A single phenylalanine stands out among the smaller hydrophobic and polar side chains of this helical site on the lactose-specific IIA component of the Bacillota phosphotransferase system. All structures here are computed, as is the direction of each change in binding, and no measurement confirms them.

Target: MEELMLEAFKIISEAGNASASFLKAVAAAENECFEEAEVQLHTGNESLVAAHQLQTRLLQKEASGCVSEYSLIMVHAQDHLMDAILLKDMANSIIKLNRKVAALTEAVQLQN

Starting minibinder: ESSITRKLRRIIRIRLRSDGALPILLEAAKNAKSKEVLEAAIQAFEGEKNFLEEATADEDDEEAEELLEILKKIIEELEEEIKKYQ

Predicted complex (target, then binder):
């Protein structure tokens, strides 16, 4: 059904944009640009929330018995969404680690 | 040293090899015969292109460049197809 294809493509779009922003956040944190990292995390999370809302609507329709047929394109959309969710969690952890490394590096340099 | 971005890019390269469905998704979008589906597909492929561009920003990657060209051509084809509905 056309509606299912439309929803799947929208999820793919939002997940891709979220993933790109999360990678930008990691790169910023690796350059010790932590304010930019937080901006990119926020931007990515906005796209991820949009993708989740689309998925939630589909799950609600399925639970009510109004869902159309299973589709391989929706499986691909869920794959992209899961990638973005994983990247968010990894980016948060990587940024936290980079903050600790930056702080330790500064402390070592001040001993001289 | 931070090699975390390199590790993420390796994961993304594995995913690129699993994206062999791009021509199939293109044909599915065209077969829907719908301006709304074509618009959503354009945005979806642009999202994937943005992701791949960021994933390979610091590194030469021939497979990534080939895939970027495929994505660019797909987007151009969809932009031509959507004109049929204007």
């Amino acid at each position: 059904m056309e509606e299912l294809m439309l929803e799947a493509f929208k999820i793919i779009s939002e997940a891709g944009n979220a993933s790109a922003s999360f990678l930008k956040a990691v790169a910023a944190a690796e350059n010790e640009c932590f304010e930019e990292a937080e901006v990119q995390l926020h931007t990515g999370n906005e796209s991820l929330v949009a993708a989740h809302q689309l998925q939630t609507r589909l799950l609600q329709k399925e639970a009510s018995g109004c869902v159309s047929e299973y589709s391989l394109i929706m499986v691909h959309a869920q794959d992209h969404l899961m990638d973005a969710i994983l990247l968010k969690d990894m980016a948060n952890s990587i940024i936290k680690l980079n903050r600790k490394v930056a702080a330790l590096t500064e402390a070592v340099q001040l001993q001289n | 040293e931070s090699s975390i971005t390199r590790k993420l890019r390796r994961i993304i390269r594995i995913r690129l090899r699993s994206d062999g469905a791009l021509p199939i998704l293109l044909e599915a979008a065209k077969n829907a015969k719908s301006k709304e589906v074509l618009e959503a597909a354009i945005q979806a492929f642009e999202g994937e292109k943005n992701f791949l561009e960021e994933a390979t920003a610091d590194e030469d990657d021939e497979e990534a460049e080939e895939l970027l060209e495929i994505l660019k051509k797909i987007i151009e084809e969809l932009e031509e197809e959507i004109k049929k509905y204007q």

That phenylalanine is the target's Phe9, which meets the binder's second and third helices. Nearby on the target are His76, His80, Asp79 and Asp83, and beyond them Leu23, Leu87, Met90 and Ile94 receive the binder's first helix. Every replacement is made in the binder, and each mutant is compared with the baseline, the best design so far.

## Positions 15, 19 and 34

The first mutant combines Arg15→Ala, Asp19→Met and Ser34→Glu. Arg15 forms a salt bridge with target Asp83, Asp19 grazes target His80, and Ser34 hydrogen-bonds to target Glu2. Predicted binding is about unchanged, so the baseline stays. Ala15 and Met19 find no steady partner, and Glu34 lies against the like-charged Glu2. The contacts do not explain why this costs so little.

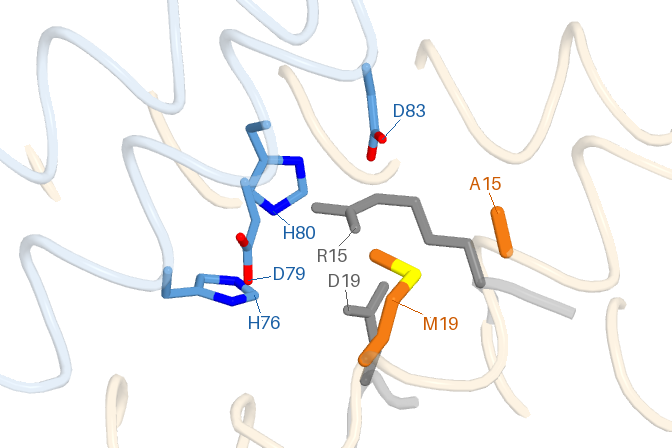
Arg15→Ala and Asp19→Met near target His76, Asp79, His80 and Asp83, with old side chains gray, new ones orange and target residues blue. Here and below, any dashes link polar atoms that lie close in one sampled model; a bond that most other predictions lack is treated as absent in the text.

## Position 15

Arg15→Lys alone changes the side chain paired with target Asp83 but keeps its charge. It is expected to help and becomes the baseline. Lys15 retains that salt bridge and also reaches target Asp79, probably because its compact ammonium group fits between the carboxylates.

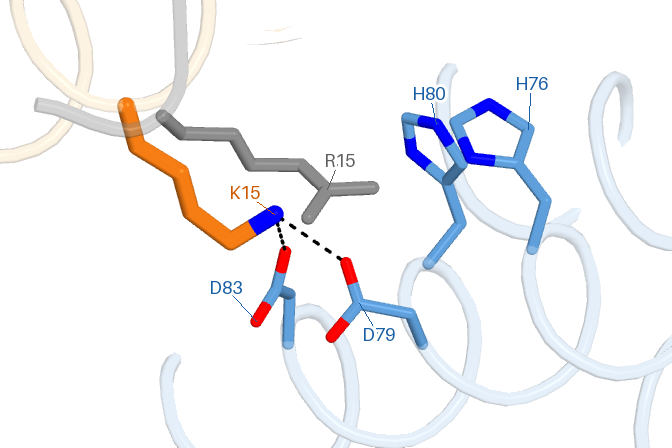
Arg15→Lys beside target His76, Asp79, His80 and Asp83.

## Position 44

Ala44→Leu enlarges a third-helix residue that rests on target Phe9, Ile12 and Ser13. This is expected to hurt badly and is dropped. The binder no longer settles into a reliable position, suggesting that the helices meet too closely here to admit a leucine.

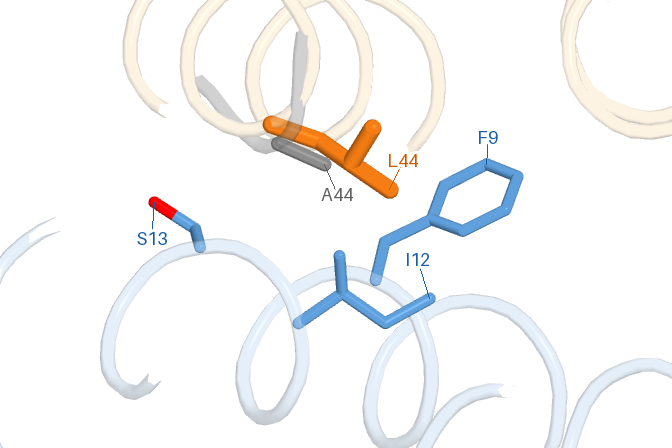
Ala44→Leu with target Phe9, Ile12 and Ser13.

## Position 33

Lys33→Glu reverses the charge of a loop residue with no lasting target contact. The replacement is expected to help and is carried forward. Glu33 has no steady partner either. Elsewhere, binder Glu48 regains its packing on target His80 while binder Ile4 leaves target Ile94, which offers no clear explanation.

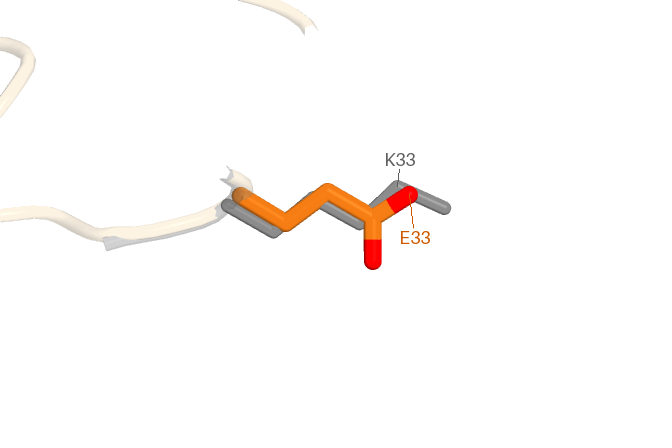
Lys33→Glu, with no target residue close enough to draw.

## Positions 19 and 51

Next come Asp19→Ser and Phe51→Leu. In this baseline Asp19 hydrogen-bonds to target His76, and Phe51 lies across target Ser19, Leu23 and Leu87. The pair is expected to help greatly, and both are kept.

Binder Ser19 only brushes His76, while Leu51 settles on target Gly16, Ser19 and Ala20. In the first helix, Ile4 recovers target Ile94 and gains a backbone hydrogen bond to target Glu30. Leucine may suit this shallow surface better than a rigid ring, and serine removes a negative charge near the target's aspartates, but their contributions cannot be separated.

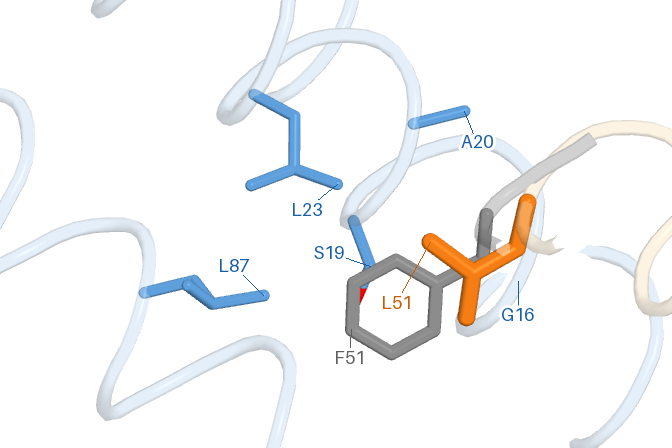
Phe51→Leu with target Gly16, Ser19, Ala20, Leu23 and Leu87.

## Positions 2, 25 and 54

This mutant carries Ser2→Gly, Leu25→Met and Glu54→Val. Ser2 now has no stable contact, Leu25 touches target Phe9, Ile12, Ile73 and His76, and Glu54 lies on target Ala20, Leu23 and Lys24. Together they are expected to help, giving a new baseline.

Gly2 skims target Glu30, Met25 keeps the leucine's partners except His76, and Val54 covers the same patch as the glutamate. Binder Ile24 also gains target Leu72 and Ile73. Valine plausibly suits its largely nonpolar patch, though no single replacement can take the credit.

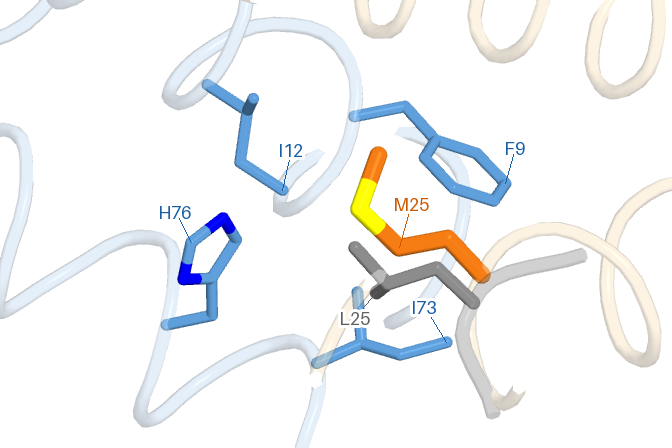
Leu25→Met among target Phe9, Ile12, Ile73 and His76.

## Position 55

Ala55→Asp puts a charge on a residue that just reaches target Leu23. It is expected to hurt severely and is discarded. Asp55 still hardly touches Leu23, but binder Ile4 and Thr5 lose their backbone hydrogen bonds to target Glu30. A carboxylate may be hard to solvate beside the hydrophobic patch, unsettling the neighboring first helix.

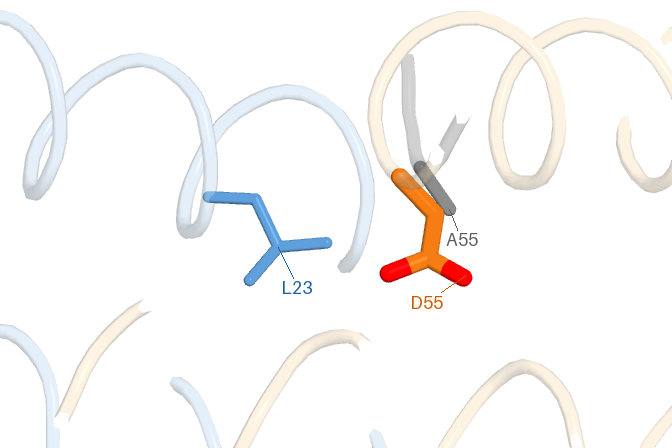
Ala55→Asp beside target Leu23.

## Positions 12 and 79

Ile12→Val shortens a residue in light contact with target Leu23 and Leu87, and Glu79→Lys alters the fourth helix away from the interface. Little difference is expected, and neither is kept. Val12 rests on Leu23 and Lys79 finds no partner, so both positions appear tolerant.

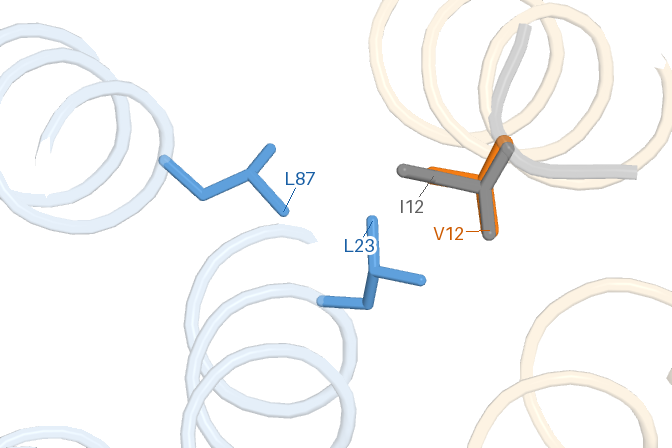
Ile12→Val near target Leu23 and Leu87.

## Positions 3, 4 and 28

Here Ser3→Asn, Ile4→Val and Ala28→Ser come together. Ser3 grazes target Glu30, Ile4 holds Glu30 through its backbone and lies on target Ile94, and Ala28 skirts target Met5, Phe9 and Ile73. The predicted effect is neutral, leaving the baseline in place. Asn3 stays peripheral, Val4 preserves the isoleucine's interactions, and Ser28 touches Met5, as might be expected of such modest changes in size.

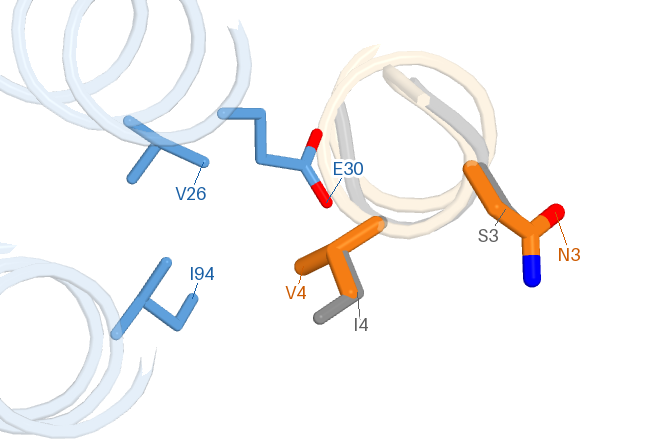
Ile4→Val and Ser3→Asn near target Val26, Glu30 and Ile94.

## Positions 21, 28 and 41

Ala21→Gln, Ala28→Leu and Ala41→Phe all add bulk. Ala21 sits on target His76, Ala28 is close to target Met5, Phe9 and Ile73, and Ala41 sits on Phe9. The set is expected to hurt a great deal and is rejected.

Each new side chain finds the target: Gln21 at Leu72 and His76, Leu28 at Met5 and Ile73, and Phe41 at Phe9. But binder Met25 loses target Phe9 and Ile12, and binder Ile24 loses target Leu72. The added volume probably props the surfaces apart, though which replacement is responsible is unknown.

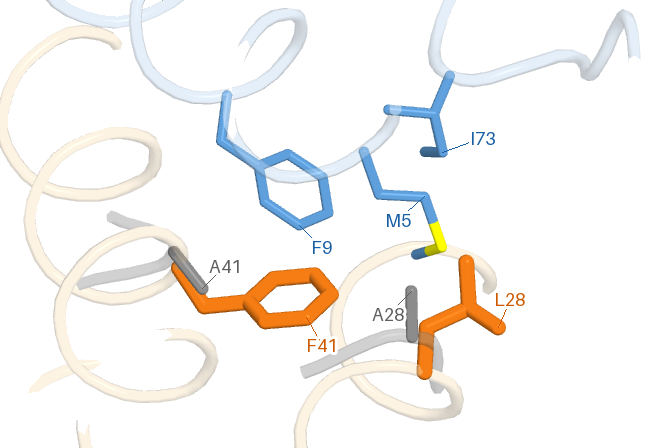
Ala28→Leu and Ala41→Phe around target Met5, Phe9 and Ile73.

## Position 24

Ile24→Ala trims a side chain lying on target Leu72 and Ile73. Binding is expected to stay much the same, and the baseline retains isoleucine. Ala24 reaches the same residues, so the extra carbons seem to add little.

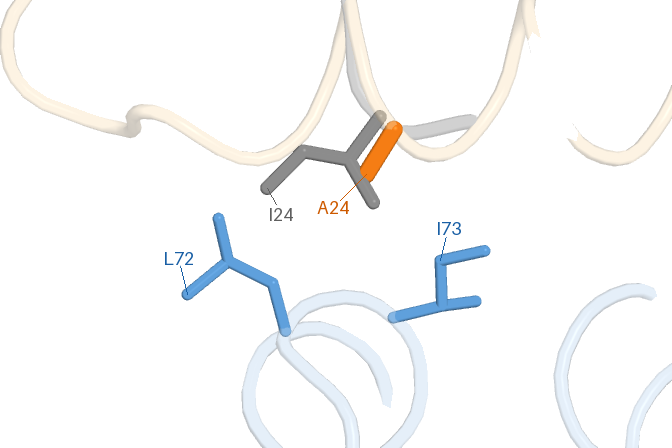
Ile24→Ala against target Leu72 and Ile73.

## Position 3

Ser3→Pro alters the start of the first helix, where serine only skims target Glu30. No real change is expected, and serine stays. Pro3 is equally marginal to the interface, and a helix's first turn generally accommodates proline well.

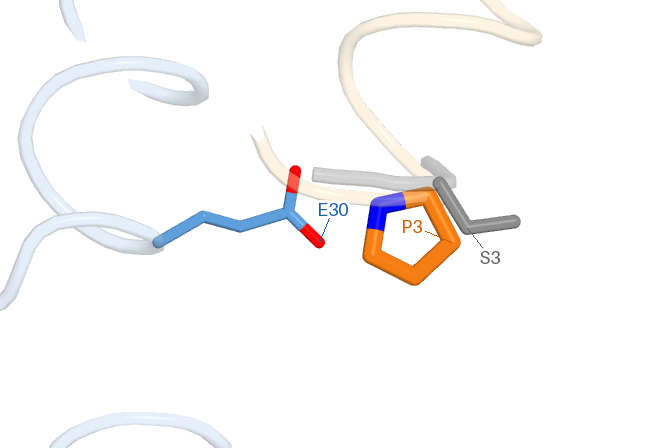
Ser3→Pro near target Glu30.

## Positions 5, 47 and 48

The replacements are Thr5→Asn, Gly47→Ala and Glu48→Gln. Thr5 touches target Ala27 and hydrogen-bonds to target Glu30 through side chain and backbone. Gly47 passes close to target Ser13, Gly16 and Asn17, while Glu48 lies on target Ile12 and His80 and hydrogen-bonds to His76 and His80. The combination is expected to hurt sharply and is set aside.

Asn5 still bonds to Glu30, but not through its backbone. Ala47 presses on Ser13 and Gly16, and Gln48 keeps only Ile12. Losing the histidine bonds is a plausible cause, as is crowding at position 47.

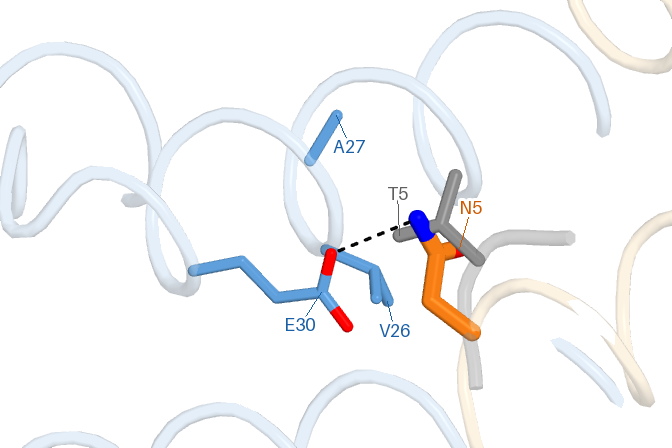
Thr5→Asn beside target Val26, Ala27 and Glu30.

## Positions 4, 8 and 40

Ile4→Arg and Leu8→Ile accompany Ala40→Ile. Ile4 contacts target Glu30 and Ile94, Leu8 nestles among target Leu23, Val26, Leu87 and Met90, and Ala40 lightly meets target Leu6, Phe9 and Lys10. These are expected to hurt heavily, and none is retained.

Ile40 engages the alanine's neighbors more fully, but Arg4 and Ile8 have no steady contact at all. The first helix seems to pull away, whether from the new charge, the altered branching at position 8 or leverage from Ile40.

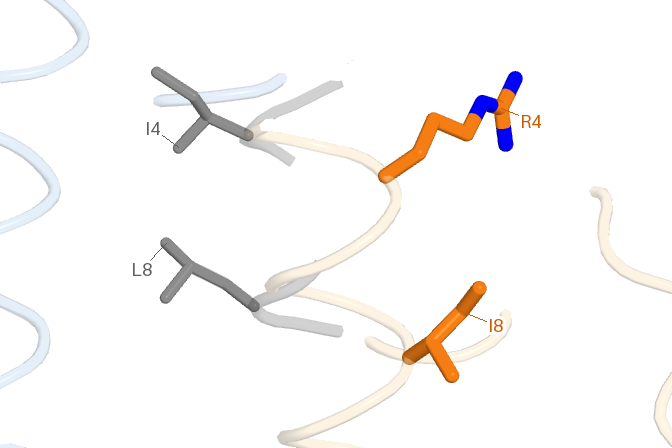
Leu8→Ile and Ile4→Arg, with the old binder laid onto the new pose and no target residue near enough to draw.

## Positions 2, 5 and 15

Gly2→Lys, Thr5→Ile and Lys15→His change residues that respectively graze target Glu30, hydrogen-bond to it, and pair with target Asp79 and Asp83. The mutant is expected to hurt binding, so the baseline stands. Lys2 finds no partner, and Ile5 spreads over target Leu23, Val26, Ala27 and Glu30 but lacks threonine's hydroxyl. His15 touches Asp79 and hydrogen-bonds to Asp83 without forming salt bridges. The extra packing may not repay the lost polar interactions.

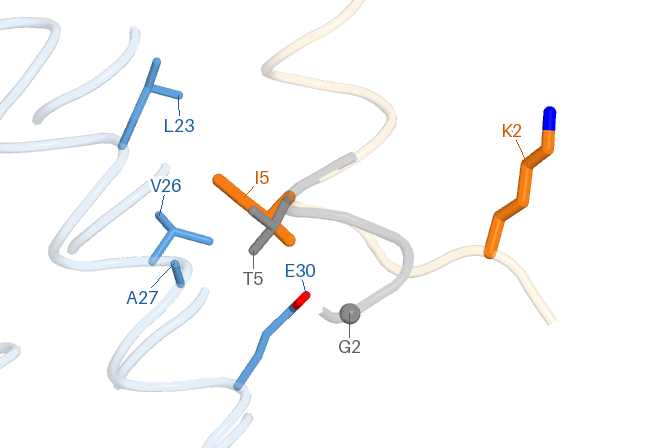
Thr5→Ile and Gly2→Lys near target Leu23, Val26, Ala27 and Glu30.

## Positions 29, 48 and 50

In Ala29→Ser, Glu48→Arg and Asn50→Phe, the outgoing alanine brushes target Phe9, the glutamate links target His76 and His80, and the asparagine hydrogen-bonds to target Asn17. Collectively they are expected to hurt and are not adopted.

Ser29 remains marginal, Arg48 bonds only to His80, and Phe50 trades its hydrogen bond for contact with target Ala20 and Lys24. Like Gln48, Arg48 loses His76, hinting that the histidines prefer a carboxylate, although neither replacement is tested alone.

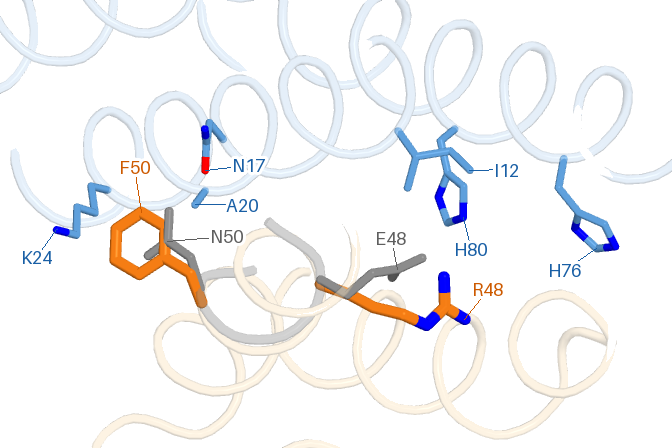
Glu48→Arg and Asn50→Phe with target Ile12, Asn17, Ala20, Lys24, His76 and His80.

## Position 37

Val37→Thr introduces a hydroxyl into a side chain resting on target Glu2 and Phe9. The expected result is a tie, and valine remains. Thr37 keeps that packing and hydrogen-bonds to Glu2, a gain perhaps offset by the cost of stripping water from the hydroxyl.

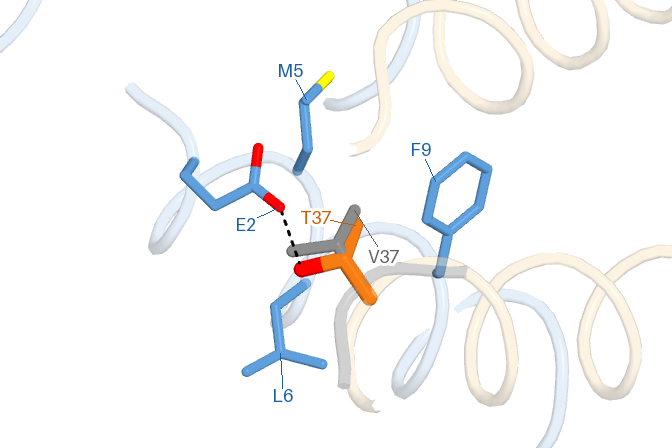
Val37→Thr near target Glu2, Met5, Leu6 and Phe9.

## The resulting design

The best design carries Ser2→Gly, Arg15→Lys, Asp19→Ser, Leu25→Met, Lys33→Glu, Phe51→Leu and Glu54→Val. It is predicted to bind far better than the start, with a confidently modelled interface.

Final sequence: EGSITRKLRRIIRIKLRSSGALPIMLEAAKNAESKEVLEAAIQAFEGEKNLLEVATADEDDEEAEELLEILKKIIEELEEEIKKYQ

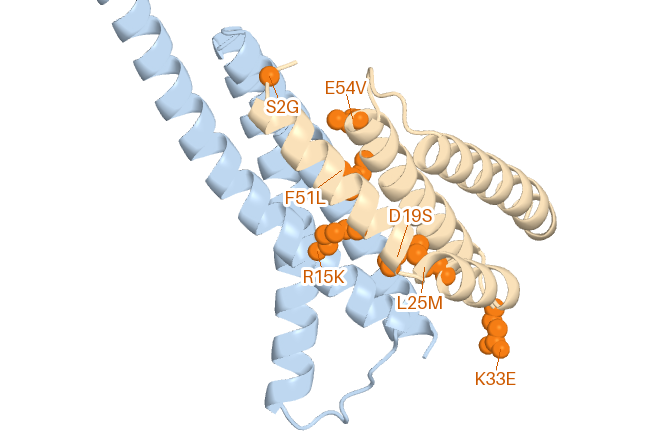
The whole final complex, with the target pale blue, the binder pale orange and side chains that differ from the start as orange spheres.

## What this target wants

Around target Phe9 and Ile12, the predictions favor a close fit from binder Met25, Val37, Ala41 and Ala44. Along target Ser19 to Lys24, they favor moderate aliphatic side chains such as Leu51 and Val54. The first helix does well with isoleucine or valine at position 4 against target Ile94, and Leu8 in the patch around target Leu23, Leu87 and Met90.

The favored polar partners are binder Lys15 for target Asp79 and Asp83, Glu48 for target His76 and His80, and Thr5 for target Glu30. Of these, only the lysine is supported by a single replacement. Binder positions 3, 12, 24 and 37 tolerate the alternatives tried.

The predictions argue most directly against bulk at position 44 and a negative charge at 55. With less certainty, they also disfavor enlarging positions 21, 28 and 41 together, or giving up hydrogen bonds and salt bridges for more packing.